The target was the bacterial sulfur carrier protein ThiS.

Target sequence: MTTSKAGKQAPATVSITLNGKARAVGTGLSVAGLLGELELEPGMVVVERNREILARDAIATTPVEDGDRIELVHFVGGG

Starting minibinder sequence: GPLPGSPADGYTEADVRALLARYEPDLAGAPLEGLQAEFDRLPASPEERRINRIILRLARAVLERRRRAR

Computed backbone of the complex, before any changes:
């Protein structure tokens, strides 16, 4: 008889929309962390989150949350 | 009075002009106040409409900040 019961686990990822496309990203990620996974520096892009453009000093402190709509527009690179 | 909203701190007219030069170069020198009308005239893909919307929001934030600095 297998009686081991794991409690509910927190989701390992959240689901966002990034530039119009669905993407799963790790829980606890900041917007700066998301940019890092994309190999982007904050100065390379304008970030709009949920129809609000983030100030550049908010990028490191703003969490990515389930259901976020994030748009990135590149100043440089990425061509 | 000014409309509610958060201006995009740290962005300048030069940033808007750089985005225009990259994404809509024929408008790179257009007055910021007229960008909405110009974008409404242009045929645009869904991706182009997303980018133009963000450029417009930055331009509006620059104009609002300029207005307040007087």
């Amino acid at each position: 008889m297998t009686t081991s019961k794991a409690g509910k686990q927190a989701p390992a990822t959240v689901s966002i929309t990034l530039n119009g496309k669905a993407r799963a990203v790790g829980t606890g990620l900041s917007v700066a962390g998301l940019l890092g996974e994309l190999e982007l520096e904050p100065g390379m892009v304008v970030v709009e989150r949920n129809r609000e453009i983030l100030a550049r000093d908010a990028i490191a402190t703003t969490p990515v949350e389930d259901g976020d709509r994030i748009e990135l527009v590149h100043f440089v690179g990425g061509g | 009075g000014p409309l509610p909203g958060s201006p995009a701190d740290g962005y300048t007219e030069a940033d808007v002009r750089a985005l225009l030069a990259r994404y809509e170069p024929d408008l790179a020198g257009a007055p910021l106040e007229g960008l909405q009308a110009e974008f409404d005239r242009l045929p645009a893909s869904p991706e182009e409409r997303r980018i133009n919307r963000i450029i417009l929001r930055l331009a509006r934030a620059v104009l609002e900040r300029r207005r307040r600095a007087r």

All structures and binding outcomes described here were computed by a predictive model, and none was measured.

The verdict on D15E was improved predicted binding over the starting design. Binder Asp15, in helix 2, had rested against target Phe75. Glutamate kept that contact and added a salt bridge to target Arg56, probably because its extra methylene brought the carboxylate within reach. Although packing was lost between binder Tyr11 and target Ile53, and between binder Arg57 and target Arg51, this design became the incumbent.

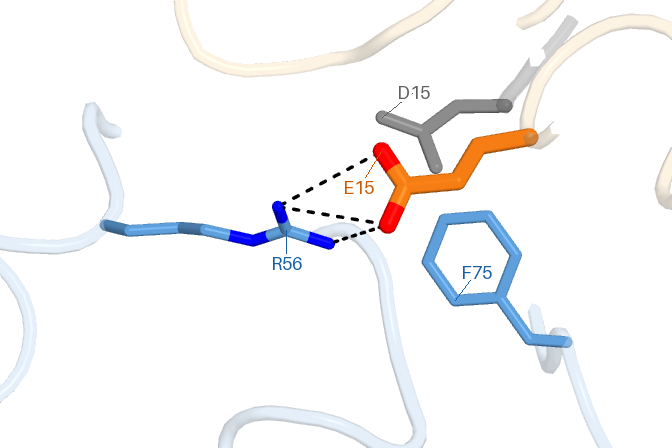
The D15E edit beside target Arg56 and Phe75, with the old side chain in gray, the new one in orange and target residues in blue. Only one of the repeated predictions is pictured each time, with dashes for its possible hydrogen bonds; the description keeps to bonds found in a majority of the models.

Y11M, L19P and R57M on the binder: predicted binding was far down against the incumbent. Binder Tyr11, in the loop before helix 2, had contacted target Val46, Arg56 and Phe75, and binder Leu19 had also touched Phe75. In helix 4, binder Arg57 had lain against target Ile53 and hydrogen-bonded to the backbone of target Arg51. The variant could not be placed reliably on the target. Proline may have disrupted helix 2, but the effects of the edits could not be separated.

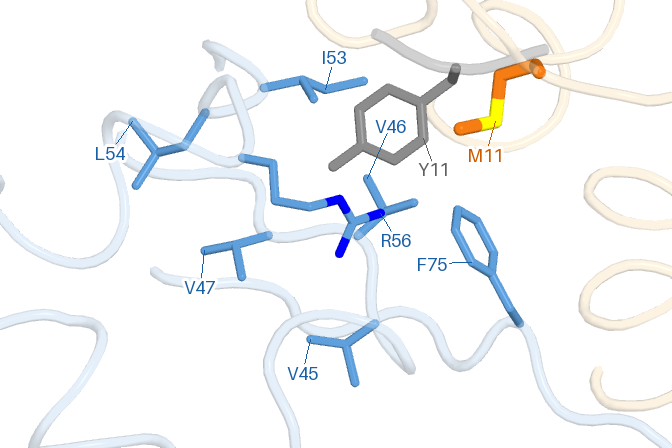
The Y11M edit, with target residues including Val46, Ile53, Arg56 and Phe75.

For Y11M, R50E and I54A, the model expected binding to fall steeply. In helix 4, binder Arg50 had formed a salt bridge with target Glu71 and a hydrogen bond to the backbone of target Asn19, while binder Ile54 had nestled among target Val46, Glu48, Glu71 and Val73. No dependable bound arrangement emerged. Charge repulsion at Glu71, a cavity left by alanine and removal of the Tyr11 ring were all plausible contributors.

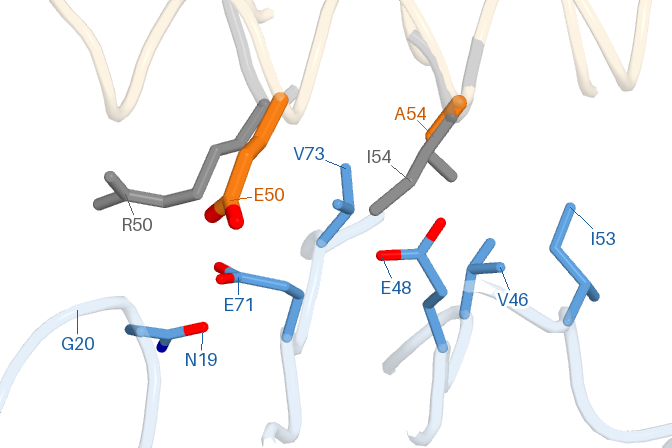
The I54A and R50E edits superimposed on the earlier design's pose, near target Asn19, Val46, Glu48, Glu71 and Val73.

What Y23I did was sharply reduce predicted binding. Binder Tyr23, in helix 2, had leaned on target Val73 and hydrogen-bonded to the backbone of target His74, whereas isoleucine made no persistent target contact. Hydrophobicity alone seemed insufficient here, since the shorter, branched side chain offered neither the reach of the ring nor its hydroxyl.

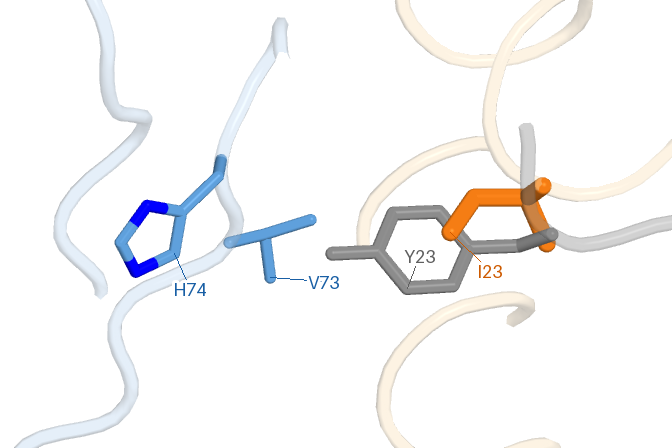
The Y23I edit beside target Val73 and His74.

Were the binder to take on Y11L, L19Y and I54R, the predicted result would be a large loss of binding. The original residues had together covered a largely nonpolar surface that included target Val46, Val73 and Phe75, and the model found no convincing placement for the variant. Arginine at binder position 54 may have been costly to bury despite the nearby target glutamates, but no single edit could be blamed.

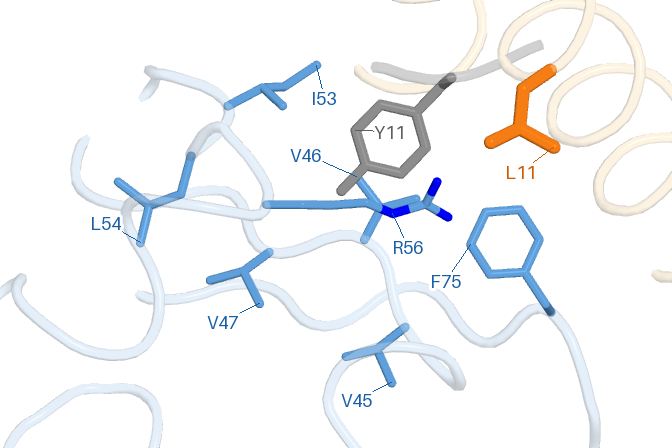
The Y11L edit overlaid on the earlier design's pose, near target Val46, Ile53, Arg56 and Phe75.

The verdict on Y11I was greatly reduced binding in the model. Isoleucine still touched target Phe75 but gave up the tyrosine's contacts with target Val46 and Arg56. The effect spread: binder Gly10 lost its backbone hydrogen bond to Arg56, binder Glu15 lost its salt bridge, and binder Arg22 lost its hydrogen bond to the backbone of target His74. This suggested that the ring helped position its neighbours as well as covering surface.

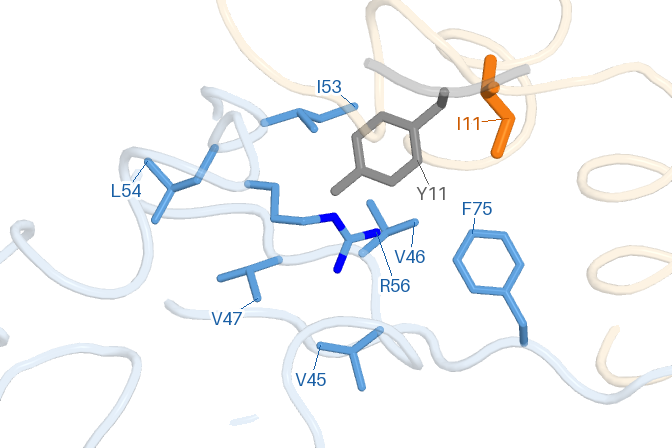
The Y11I edit among target Val46, Ile53, Arg56 and Phe75.

Y11R on the binder: computed binding dropped far below that of the incumbent. Arginine hydrogen-bonded to the backbone of target Leu54 and still lay against target Arg56, but it brought like charges together and left target Val46 and Phe75. Elsewhere, binder Ala18 gained contact with Phe75 and binder Arg22 bonded to the backbone of target Val76, while binder Arg50 stopped packing against target Glu71. The new interactions apparently could not offset the repulsion and lost packing.

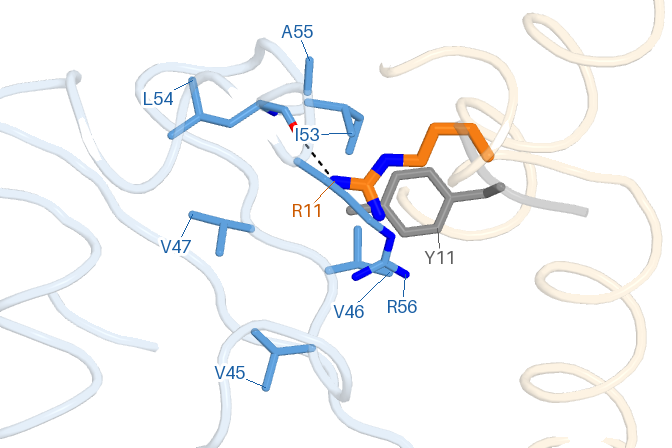
The Y11R edit, with target Val46, Ile53, Leu54 and Arg56.

For E15Y, the model expected binding to fall markedly. Tyrosine contacted target Val46 as well as Phe75, but could not replace the salt bridge to target Arg56. Binder Tyr11 also lost touch with Phe75, and binder Arg22 came away from target His74. A second large ring may have competed with Tyr11 for the same patch.

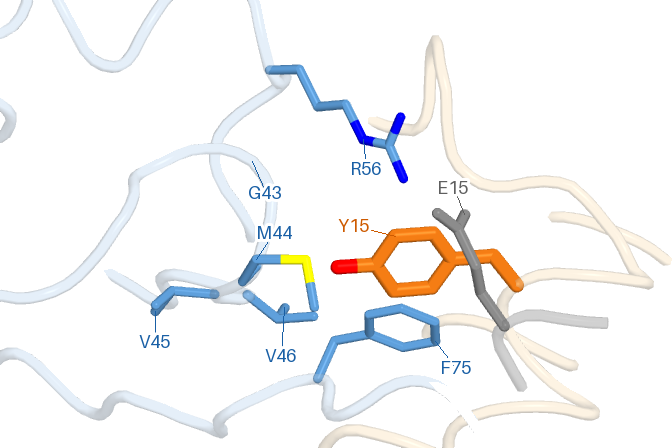
The E15Y edit near target Val46, Arg56 and Phe75.

What L58I did was reduce predicted binding. In the incumbent, binder Leu58 of helix 4 had spanned target Val46 and Ile53, whereas isoleucine reached only Val46. As these side chains are isomers, the likely cause was shape, with branching nearer the backbone leaving less bulk at the tip to meet Ile53.

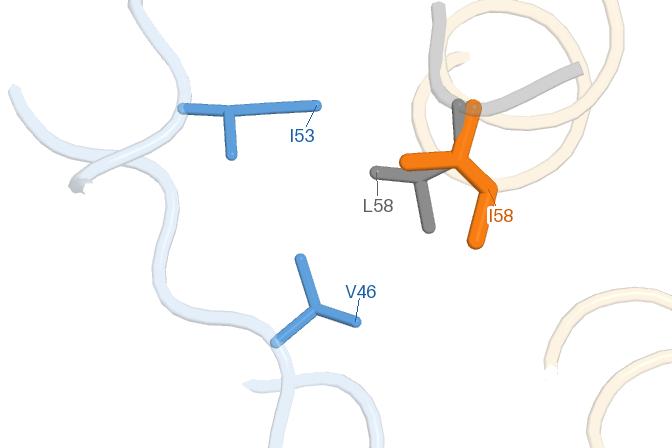
The L58I edit beside target Val46 and Ile53.

Were the binder to take on R22F, the expected result would be much weaker binding. Binder Arg22, in helix 2, had lain along target His74 and hydrogen-bonded to its backbone. Phenylalanine, whose side chain has no donor, settled against target Val76 instead. That nonpolar contact appeared to be a poor substitute for a polar link to the target's main chain.

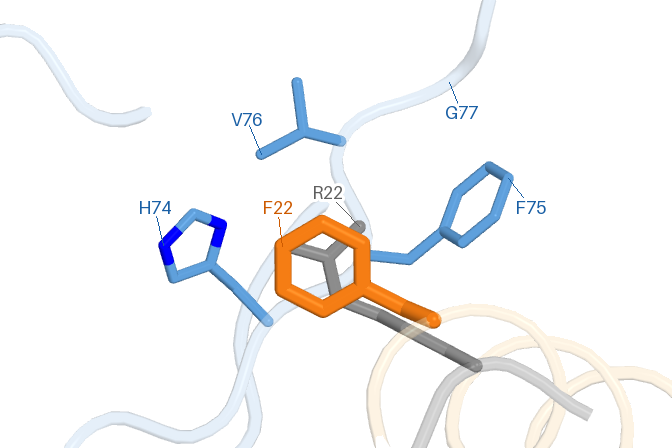
The R22F edit alongside target His74, Phe75, Val76 and Gly77.

The verdict on I54Y was a severe reduction in predicted binding. Binder Ile54 had fitted among Val46, Glu48, Glu71 and Val73 on the target's strands. With tyrosine, the binder's placement became too uncertain for contacts to be assigned. The ring was probably too large for a site where helix 4 lay close against the sheet.

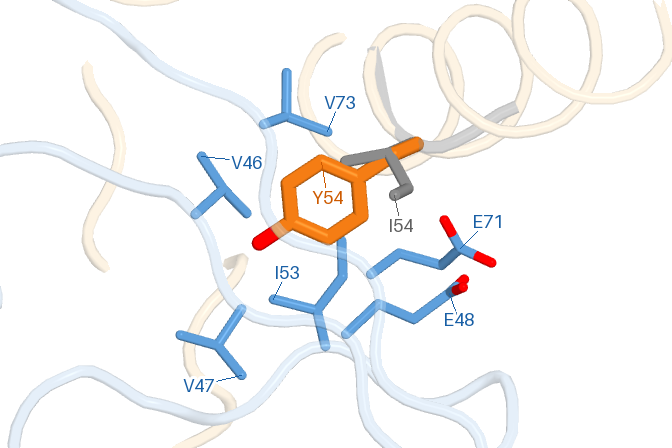
The I54Y edit superimposed on the earlier design's pose, among target Val46, Glu48, Glu71 and Val73.

G10D on the binder: predicted binding was up against the incumbent. Binder Gly10, in helix 1, had offered only a backbone hydrogen bond to target Arg56. Aspartate packed against target Ala55 and Arg56 and hydrogen-bonded to the Arg56 backbone. Carboxylates suit the exposed amides at the start of a helix, where Arg56 sat, which may explain the gain. The new incumbent carried D15E and G10D.

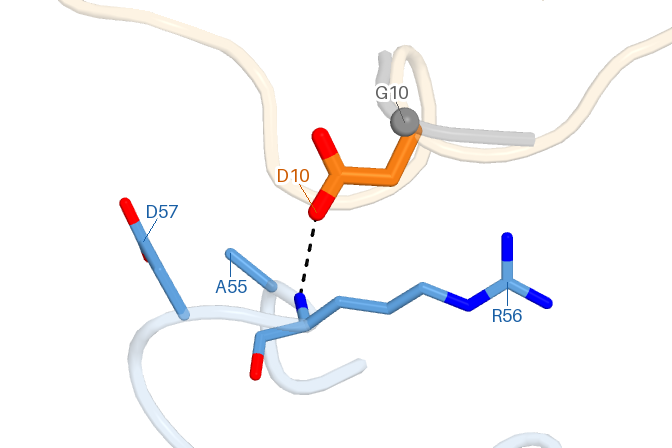
The G10D edit beside target Ala55, Arg56 and Asp57.

For E15K, the model expected binding to fall heavily. Lysine preserved the contact with target Phe75 but replaced the salt bridge with a positive charge close to target Arg56. Packing also disappeared between binder Tyr11 and Arg56, and between binder Arg53 and target Arg51. Since every residue tried at position 15 touched Phe75, charge and fit near Arg56 seemed to be what distinguished them.

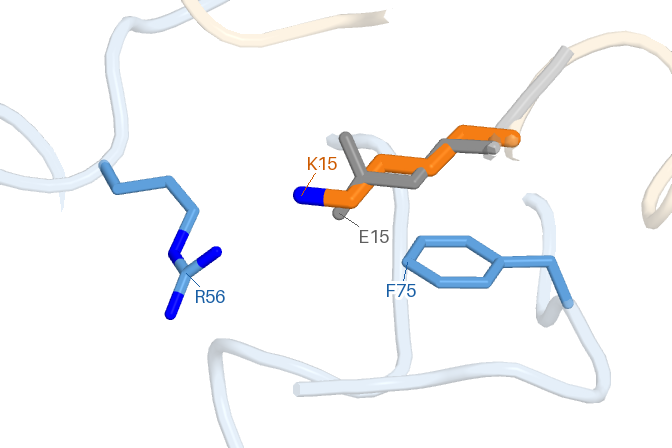
The E15K edit next to target Arg56 and Phe75.

What G29S did, in essence, was leave predicted binding as it was. Neither glycine nor serine at this binder loop position made lasting contact with the target, so the added hydroxyl presumably had little to influence. The edit was not carried forward.

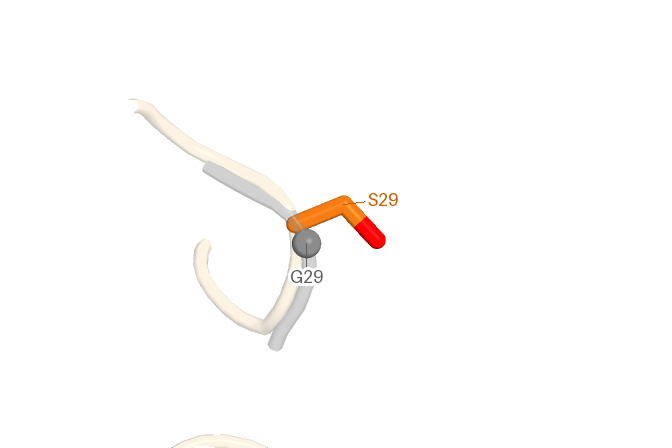
The G29S edit, with no target residue near enough to be drawn.

Were the binder to take on Y11R, now alongside Asp10, the predicted result would again be a large loss of binding. Arginine once more bonded to the backbone of target Leu54 and approached the like charge of target Arg56, this time retaining none of the tyrosine's packing. Binder Leu19 also parted from target Val73, and binder Arg53 from target Arg51. An adjacent acid evidently did not make the site hospitable to arginine.

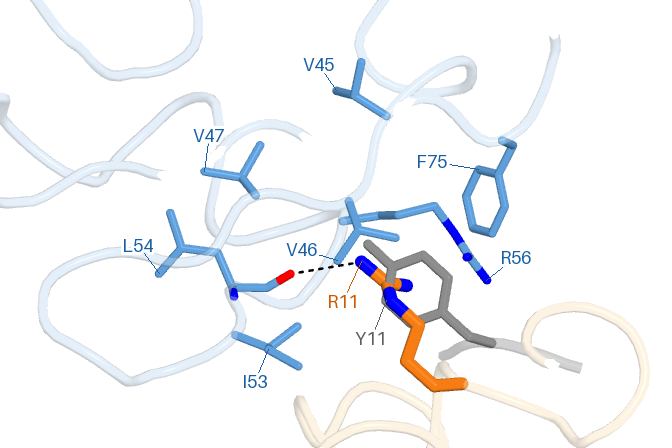
The Y11R edit among target Val46, Leu54, Arg56 and Phe75.

The verdict on Y11L alone was much poorer modelled binding. Like isoleucine, leucine held on to target Phe75 but missed target Val46 and Arg56, and binder Pro7 lost contact with target Ala55. The similar behaviour of both aliphatic residues implied that bridging this site took the length and flat face of the tyrosine.

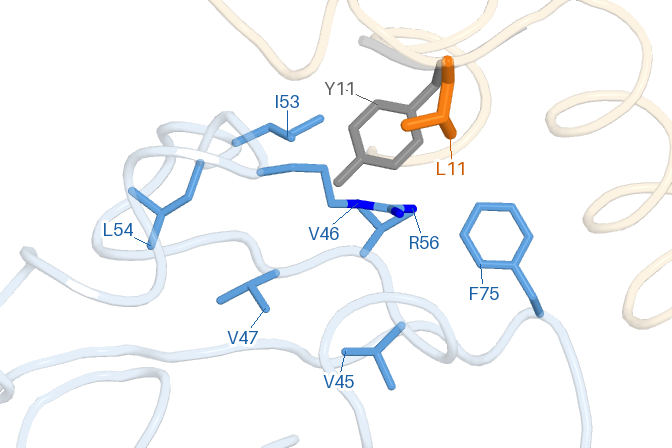
The Y11L edit, with target Val46, Ile53, Arg56 and Phe75.

E47R on the binder: predicted binding rose above that of the incumbent. Binder Glu47, in helix 4, had made no sustained target contact. Arginine formed a salt bridge with target Glu71, packed against and hydrogen-bonded to target Asn19, and bonded to the backbone of target Leu72. Its length and positive, donor-rich tip appeared well matched to this polar patch. E47R joined D15E and G10D in the incumbent.

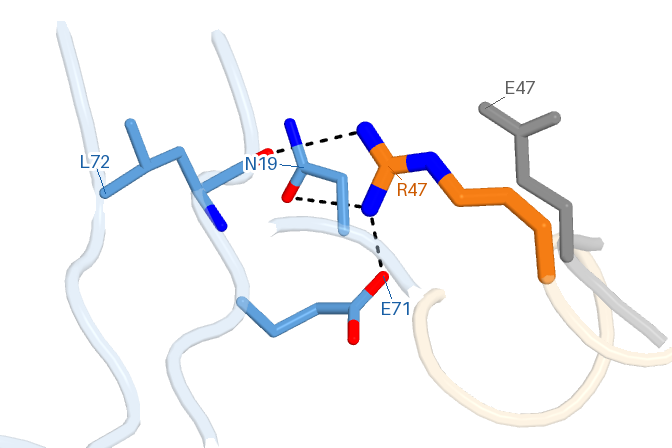
The E47R edit beside target Asn19, Glu71 and Leu72.

For D10E, A18K and N52F, the model expected binding to rise. Binder Glu10 still contacted target Ala55 and Arg56 and bonded to the Arg56 backbone, although it lost the hydrogen bond made by its own backbone and neared the like charge of target Asp57. In helix 2, binder Lys18 lay against target Phe75, which alanine had only grazed. Position 52 in helix 4 made no stable target contact before or after. Binder Arg22 gained packing against target Val76, while binder Glu15 lost its salt bridge to Arg56, so that bridge seemed dispensable in this setting. Fuller coverage of Phe75 may have helped, but no edit was tested alone. All three were kept.

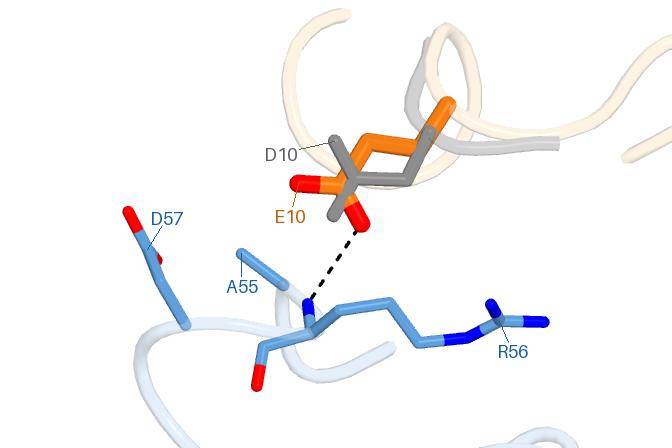
The D10E edit near target Ala55, Arg56 and Asp57.

The best design overall carried G10E, D15E, A18K, E47R and N52F relative to the start. It was predicted to bind far better than the starting design, and its interface was modelled with confidence.

Final sequence: GPLPGSPADEYTEAEVRKLLARYEPDLAGAPLEGLQAEFDRLPASPRERRIFRIILRLARAVLERRRRAR

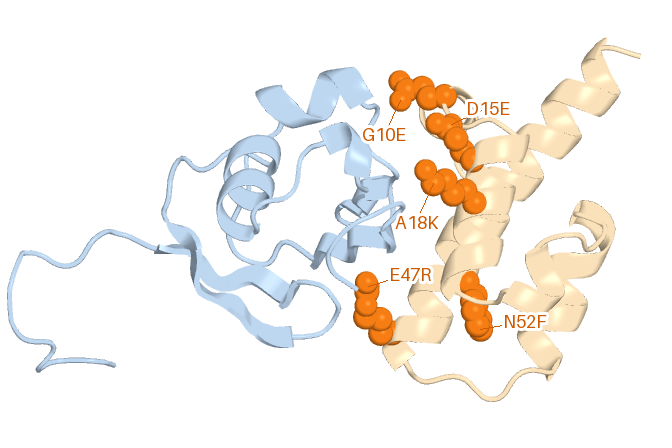
The whole final complex, with the target in pale blue, the binder in pale orange and side chains that differ from the start as orange spheres.

The predictions favored a binder that covered target Val46, Ile53, Val73 and Phe75 with closely fitting side chains. On the binder, this meant tyrosine at position 11 to span target Val46, Arg56 and Phe75, a compact isoleucine at 54 against the sheet, and leucine at 58 to reach target Ile53. Binder Leu19 and Lys18 added packing around Phe75, although their individual contributions were not established.

Around that core, the predictions favored complementary charges and hydrogen bonds to the target's backbone. Acidic residues suited binder positions 10 and 15 near target Arg56, and binder Arg22 and Tyr23 supplied long side chains able to bond to the backbone of target His74. Along helix 4, binder Arg47 and Arg50 paired with target Glu71, and binder Arg53 and Arg57 with target Glu48. The binder changes to avoid were positive charge at 11 or 15, aliphatic replacements for Tyr11 or Tyr23, bulky rings at 15, 22 or 54, and branching close to the backbone at 58.